# Nanobody substitutions against a DUF2288 protein

The target was a DUF2288 domain-containing protein from Gammaproteobacteria.

Target sequence: MTIDNDDTLSIHDKINRETARIPWAELATHFAAGHLITVSSELDLIDVAQALAKDNTAHFQAWIGSGQVMSTSDSQAIEWQADNKELWAVVIKPWILVQPVK

Starting nanobody, numbered sequentially along the chain: QVQLQESGGGLVQAGGSLRLSCAASGTLYSNDVMGWYRQAPGKEREFVAAIDVEGVAVYADSVKGRFTISRDNAKNTVYLQMNSLKPEDTAVYYCAVTRVNIRRVTAKYYWGQGTQVTVSS

Predicted complex (target, then binder):
Amino acid sequence: MTIDNDDTLSIHDKINRETARIPWAELATHFAAGHLITVSSELDLIDVAQALAKDNTAHFQAWIGSGQVMSTSDSQAIEWQADNKELWAVVIKPWILVQPVK
Amino acid sequence: QVQLQESGGGLVQAGGSLRLSCAASGTLYSNDVMGWYRQAPGKEREFVAAIDVEGVAVYADSVKGRFTISRDNAKNTVYLQMNSLKPEDTAVYYCAVTRVNIRRVTAKYYWGQGTQVTVSS
Repeated sequence: MTIDNDDTLSIHDKINRETARIPWAELATHFAAGHLITVSSELDLIDVAQALAKDNTAHFQAWIGSGQVMSTSDSQAIEWQADNKELWAVVIKPWILVQPVK
Repeated sequence: QVQLQESGGGLVQAGGSLRLSCAASGTLYSNDVMGWYRQAPGKEREFVAAIDVEGVAVYADSVKGRFTISRDNAKNTVYLQMNSLKPEDTAVYYCAVTRVNIRRVTAKYYWGQGTQVTVSS
């Protein structure tokens, strides 16, 4: 899944259109490849995806430091696999940003 | 390999202002974010503000509208203008260079020695 090239939409709106609810089973292979990034439920997933797409190092520095954005951990993977947890997911190649559904 | 020298701390009355400076020596890269953290006695070190090489700034909610961060890339120097200071701003302020790898979601920190800011009521 990639960002649509429709020039009439903002980058935020294009990312929002590409966001999907995906069960863990469909994400597990991408986790094993090291391509999943966990976003805290306190943040807007679309804002983080936009910052990633723009290489916004200042915002990422703050989010990494506060623990709100991280590489998806083994413990998270174990937890989510147990219930086949549904996650909001958005693709910013080669990465997939994931956020637990509240 | 990155060394940081802070200056500008001191004692100031509530409502007053201070300007902190921090010069970095050594090599800085485009993914190096310069910033400020603070630590009050008995508390964990907390984020204050950061600014990247392109001038994009991020602030902690507690300082937004009162503090302004700026950066002189030619001098590898970061500044923190602190206005409308409150007793709660009392802390040791640490300059930091944070080397960010967005794709690995990692950060490596280089720290200064810290400068004391004391705000009296």

All structures and binding effects described here were predicted by computation, and none was measured in a laboratory.

## 1. I102->M

Binder I102, in CDR3, rested against target D55, T57 and F60. With I102->M, binding was expected to stay level with the starting design, which was retained. Methionine also reached target L52 and N56, but these contacts from a flexible side chain apparently added little.

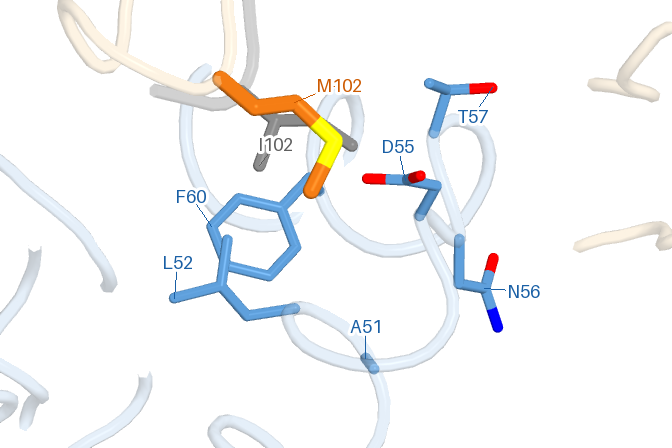
I102->M, with the old side chain in gray, the new one in orange and target residues, including L52, D55, N56, T57 and F60, in blue. Throughout, dashed lines are the polar contacts of just the one model drawn; only those that persist from model to model count as bonds in the text.

## 2. R103->K

Binder R103, in CDR3, lay against target W95. Edited by R103->K, the binder was predicted to bind about as strongly, and arginine stayed. Lysine met the same tryptophan, suggesting that either long, positively charged side chain suited the aromatic ring.

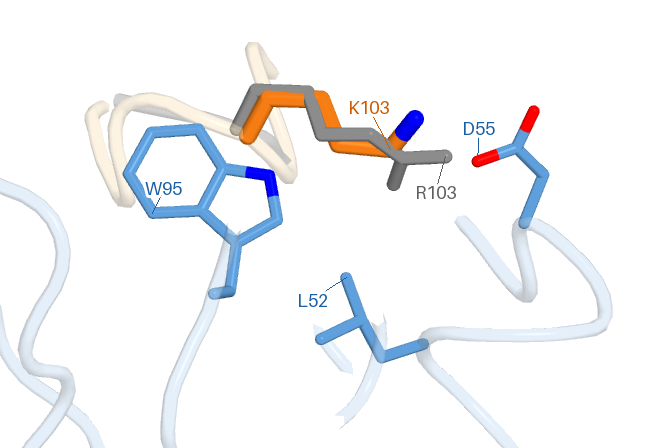
R103->K beside target L52, D55 and W95.

## 3. A57->T

Binder A57, in CDR2, had no stable contact with the target. Predicted binding under A57->T was improved, and the substitution was carried forward. Threonine only grazed target H59, so the contacts did not explain the gain.

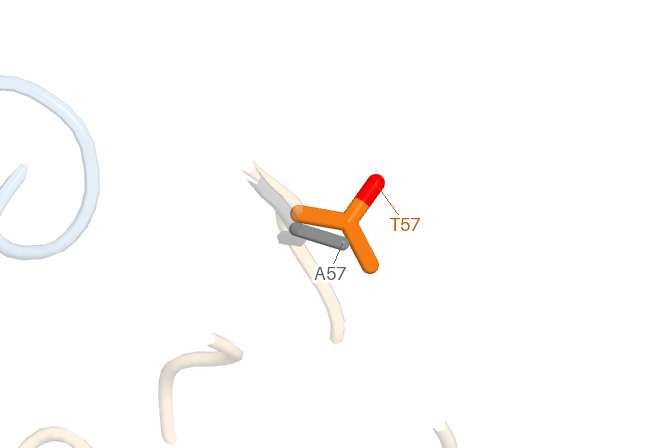
A57->T, with no target residue near enough to draw.

## 4. D52->I

Binder D52, in CDR2, sat against A58 on a target helix. With D52->I, binding was expected to increase over the best design so far, and isoleucine was kept. It covered target A58, Q61 and A62, probably suiting the alanine methyl groups better than a charged carboxylate had.

The binder also shifted. Its S30 gained a backbone hydrogen bond to target Q61, and its V33 left target T57 and A58 for G65. Binder Y37 exchanged its hydrogen bond to target Q61 for one to the G65 backbone.

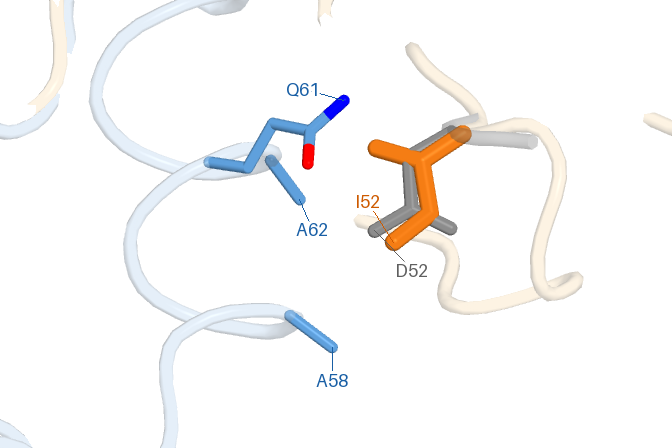
D52->I at target A58, Q61 and A62, with the old binder overlaid on the new pose.

## 5. I102->F

Binder I102 now rested only on target T57. Edited by I102->F, the binder was predicted to bind more strongly, and this became the best design so far. The ring spanned target T57, F60, Q61 and I64, while binder D32 gained a backbone hydrogen bond to target Q61. A broad, rigid side chain probably covered this helix face better than an aliphatic one, although methionine had been tried only before the shift.

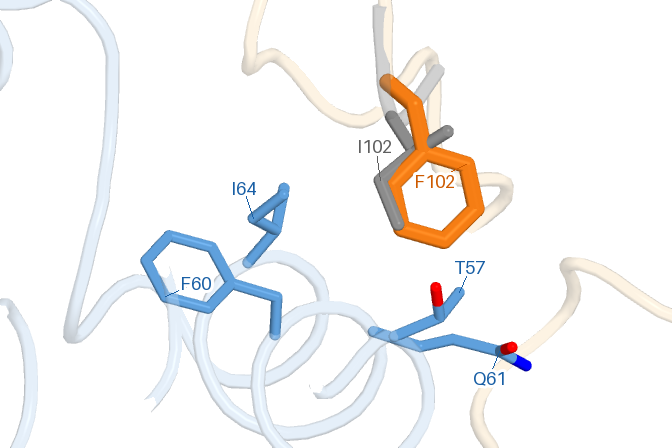
I102->F beside target T57, F60, Q61 and I64.

## 6. D32->H

Binder D32, in CDR1, made a backbone hydrogen bond to target Q61. Modelled binding under D32->H was severely impaired, and aspartate stayed. Histidine merely brushed target D74, and the backbone hydrogen bonds from binder S30 to target Q61 and binder R104 to target S71 disappeared. The bulkier ring may have unsettled both CDR1 and CDR3.

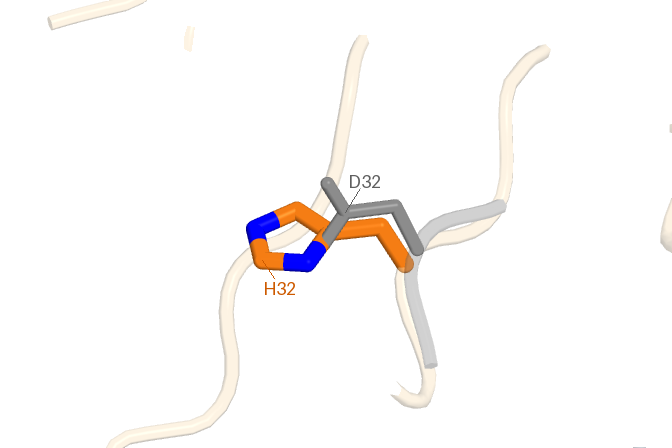
D32->H, with the old binder overlaid on the new pose and no target residue within drawing range.

## 7. R104->G

Binder R104, in CDR3, formed a backbone hydrogen bond to S71 on a target strand. With R104->G, binding was expected to fall far below the best design so far, so the variant was dropped. Glycine hardly reached target S71, though binder N31 gained a backbone hydrogen bond to target Q61. Glycine's flexibility probably left the loop less well held against the strand.

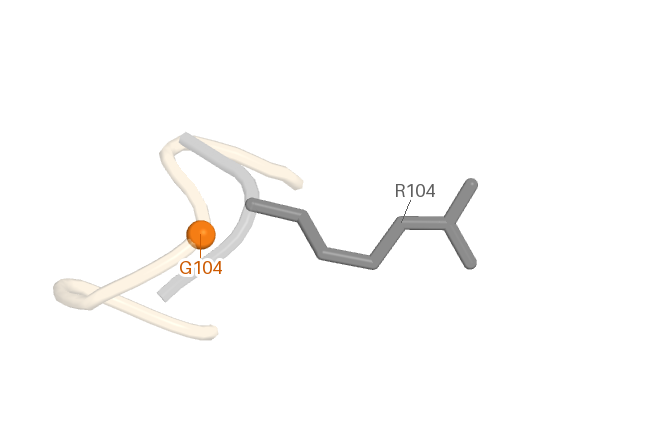
R104->G, with no target residue close enough to show.

## 8. Y109->T

Binder Y109, in CDR3, lightly touched target G65, S66 and G67. Edited by Y109->T, the binder was predicted to bind much less strongly, and tyrosine was retained.

Threonine made no lasting target contact. Binder N31, V56 and V100 gained contacts, but the backbone hydrogen bonds from binder D32 to target Q61 and binder D61 to target E42 were lost. Tyrosine's own contacts seemed too slight to explain the drop, so the ring may have supported the binder's shape.

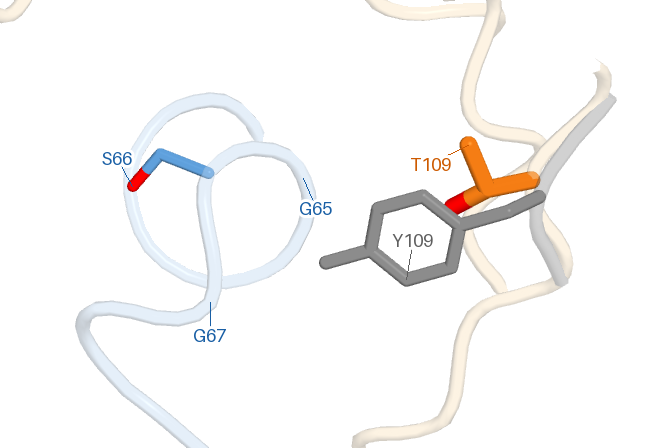
Y109->T near target G65, S66 and G67.

## 9. T98->L

Binder T98, in CDR3, sat against target G65 and hydrogen-bonded to its backbone. Computed binding under T98->L was impaired, and threonine stayed. Leucine still touched G65 but had no hydroxyl for the bond, and binder Y37 lost its bond to the same backbone. This exposed main chain likely needed polar partners.

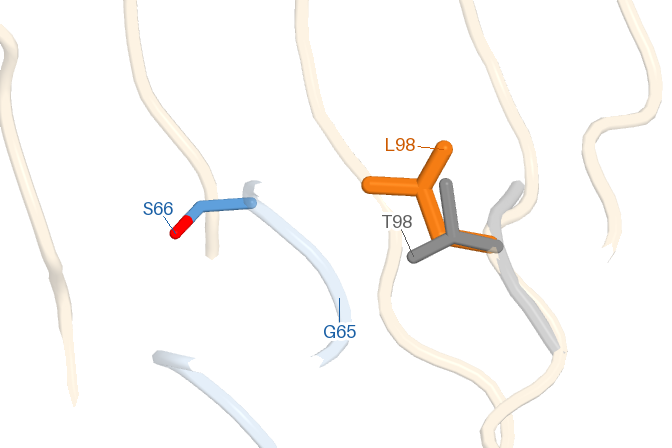
T98->L beside target G65 and S66.

## 10. A50->Q

Binder A50, in CDR2, just reached target S66. With A50->Q, binding was expected to decrease sharply, and the substitution was discarded. Glutamine pressed against target A62, while binder Y37, D61 and T98 lost hydrogen bonds to target S66, E42 and G65, respectively. The longer side chain probably crowded a spot with little room.

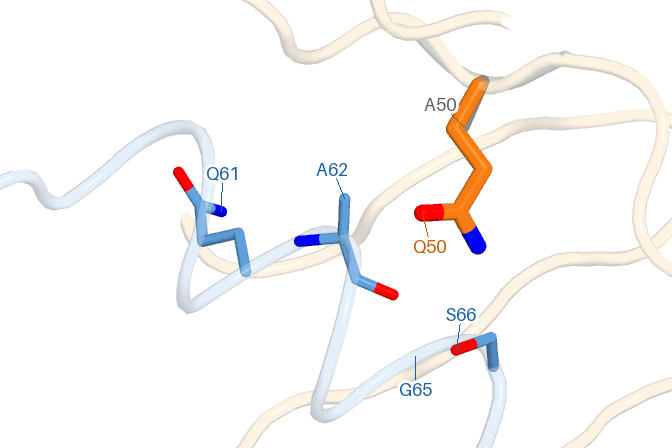
A50->Q near target Q61, A62, G65 and S66, with the old binder overlaid on the new pose.

## 11. I52->Y

Binder I52 covered target A58, Q61 and A62. Edited by I52->Y, the binder was predicted to bind far more weakly, so isoleucine remained. Tyrosine kept A58 and Q61 but missed A62. Binder V56 and V100 gained contacts, yet binder S30, D32 and D61 lost their backbone hydrogen bonds to the target. Taken with the earlier aspartate, this suggested a site suited to a medium-sized, nonpolar side chain.

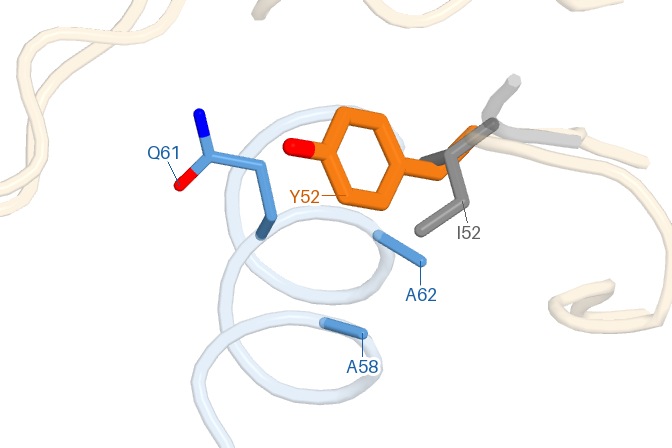
I52->Y beside target A58, Q61 and A62.

## 12. V105->Q

Binder V105, in CDR3, nestled among target I37, I64, M70 and W95, and its backbone hydrogen-bonded to that of target S71. Predicted binding under V105->Q was greatly impaired, and valine stayed. The variant could not be placed reliably on the target, leaving its contacts unknown. Burying a longer, polar amide in this hydrophobic patch was a plausible cause.

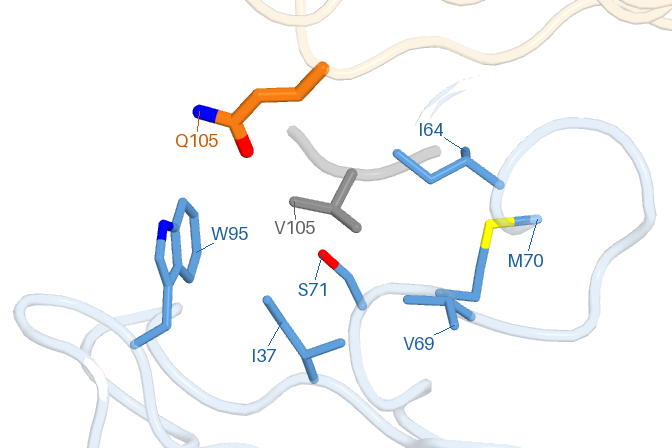
V105->Q overlaid on the earlier design's pose, among target I37, I64, V69, M70, S71 and W95.

## 13. R103->S

Binder R103 by now only skimmed target W95. With R103->S, binding was expected to decrease relative to the best design so far, and arginine was kept. Serine also skimmed W95, but binder R104 lost its backbone hydrogen bond to target S71. Since lysine had been tolerated, length or positive charge may have helped position the loop.

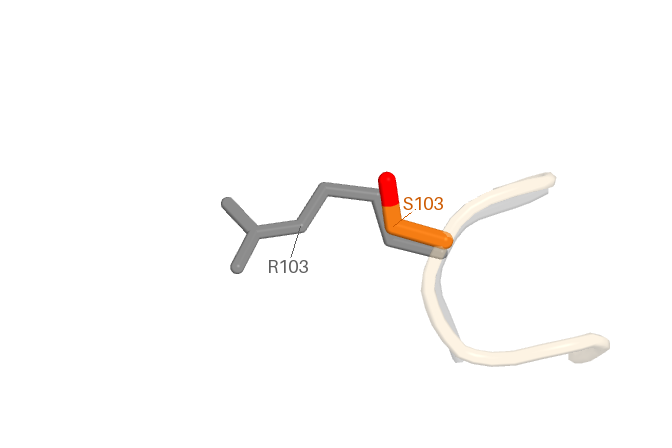
R103->S, with no target residue near enough to draw.

## 14. T57->A

Binder T57 had no stable target contact, and T57->A restored the starting residue. The reverted binder was predicted to bind about as strongly, and threonine was left in place. Alanine made no stable contact either. Whatever threonine had contributed in step 3 seemed to matter little after the later substitutions.

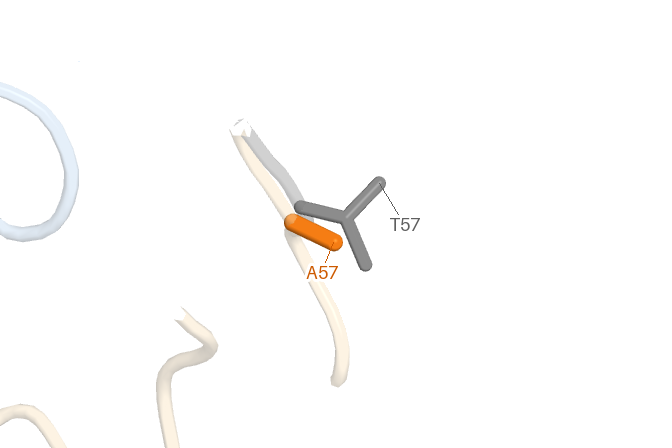
T57->A in the binder, with no target residue within drawing range.

## 15. V58->A

Binder V58, in CDR2, lay against target A62 and W63. Modelled binding under V58->A was heavily impaired, and valine stayed. Alanine made only glancing contact with target A62, W63 and Q68. Binder N31 and V56 gained contacts, but binder D32, D61 and R104 lost backbone hydrogen bonds to the target. A methyl group was probably too small to brace CDR2 against the helix.

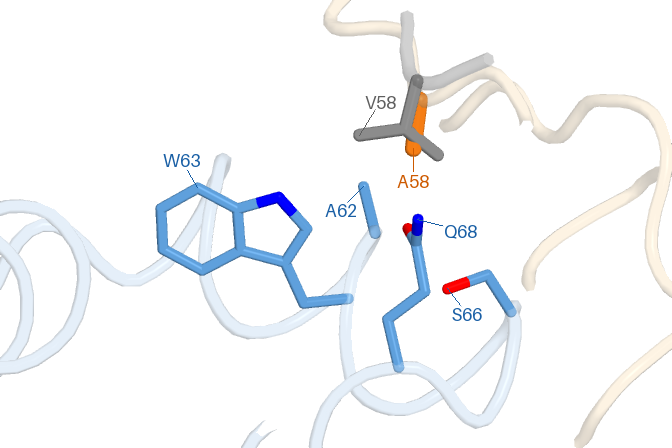
V58->A near target A62, W63, S66 and Q68.

## 16. F102->N

Binder F102 covered target T57, F60, Q61 and I64. With F102->N, binding was expected to drop steeply, and phenylalanine was retained. The binder adopted a different pose, in which asparagine scarcely met target I64 and S71. A small polar group likely could not replace the ring's hydrophobic surface.

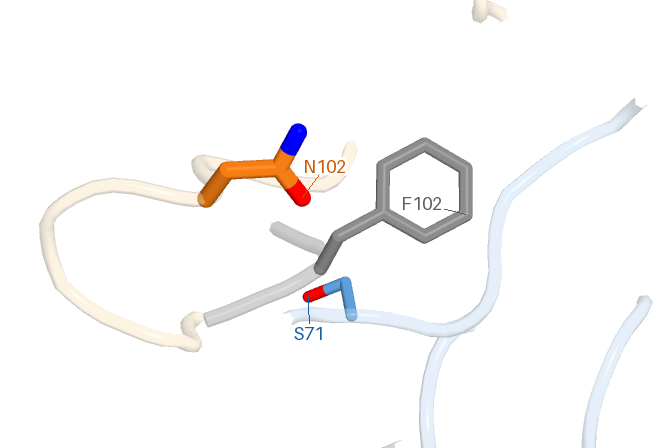
F102->N near target S71, with the old binder overlaid on the new pose.

## 17. V58->F

Binder V58 still contacted target A62 and W63. Edited by V58->F, the binder was predicted to bind much less strongly, and the variant was dropped. The ring kept those contacts and added target H59, but binder V56 lost H59, and binder D61 lost its packing and hydrogen bond with target E42. Together with the alanine result, this suggested a narrow tolerance for size.

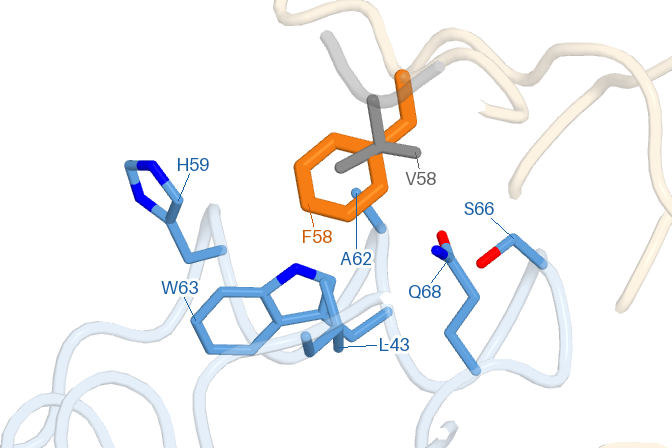
V58->F among target L43, H59, A62, W63, S66 and Q68.

## 18. R103->K

R103->K was tried again, now with binder R103 only brushing target W95. Predicted binding was essentially preserved, and the best design so far was unchanged. Lysine brushed W95 too, while binder F102 lost its contact with target F60 at no evident cost. A long, basic side chain again appeared sufficient.

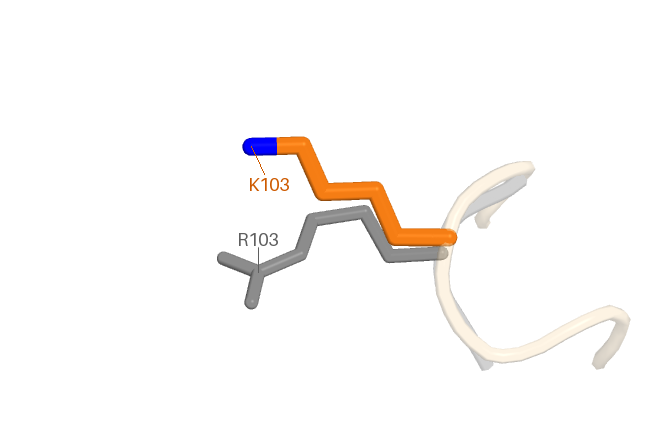
R103->K, with no target residue close enough to show.

## 19. V56->Y

Binder V56, in CDR2, rested on target H59. With V56->Y, binding was expected to stay about level with the best design so far, and valine remained. Tyrosine reached target A62 as well as H59, so this position seemed to have room for a ring without benefiting from it.

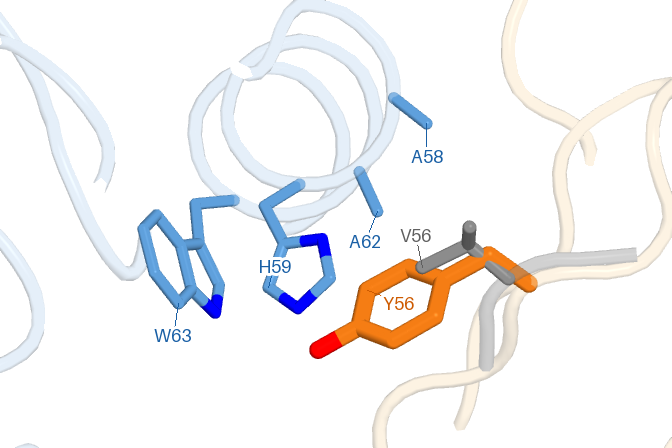
V56->Y beside target A58, H59, A62 and W63.

## The final design and what the predictions favored

The best design overall emerged in step 5 and carried D52->I/A57->T/I102->F. It was predicted to bind far better than the starting nanobody, and its interface was modelled with confidence.

Final sequence: QVQLQESGGGLVQAGGSLRLSCAASGTLYSNDVMGWYRQAPGKEREFVAAIIVEGVTVYADSVKGRFTISRDNAKNTVYLQMNSLKPEDTAVYYCAVTRVNFRRVTAKYYWGQGTQVTVSS

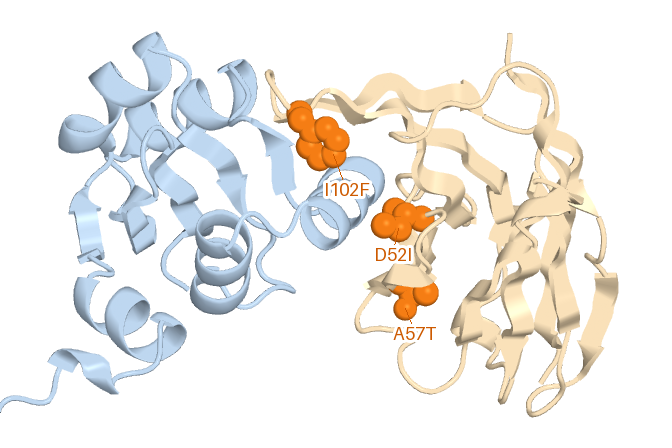
The whole final complex, with the target in pale blue, the binder in pale orange and the side chains of D52->I/A57->T/I102->F as orange spheres.

The predictions favored well-fitted hydrophobic side chains along the target's T57–S66 helix and the neighboring strands. On the binder, that meant a medium, branched residue at 52 over target A58 and A62, and a valine-sized one at 58 against target A62 and W63. In CDR3, it meant an aromatic ring at 102 on target F60 and I64, and a compact nonpolar residue at 105 among target I37, I64, M70 and W95.

They also favored keeping the surrounding hydrogen bonds: binder S30 and D32 to target Q61, binder Y37 and T98 to the backbone around target G65, and binder R104 and V105 to target S71. This network appeared to need the binder's hydroxyl at 98, a small residue at 50 and a long basic one at 103, along with D32, R104 and Y109. Binder positions 56 and 57 tolerated the alternatives tried in the final design.

The predictions disfavored extra bulk at binder 50, aromatic rings at 52 or 58, shrinking 58, 103 or 109, and polar amides at 102 or 105, as well as histidine at 32, leucine at 98 and glycine at 104.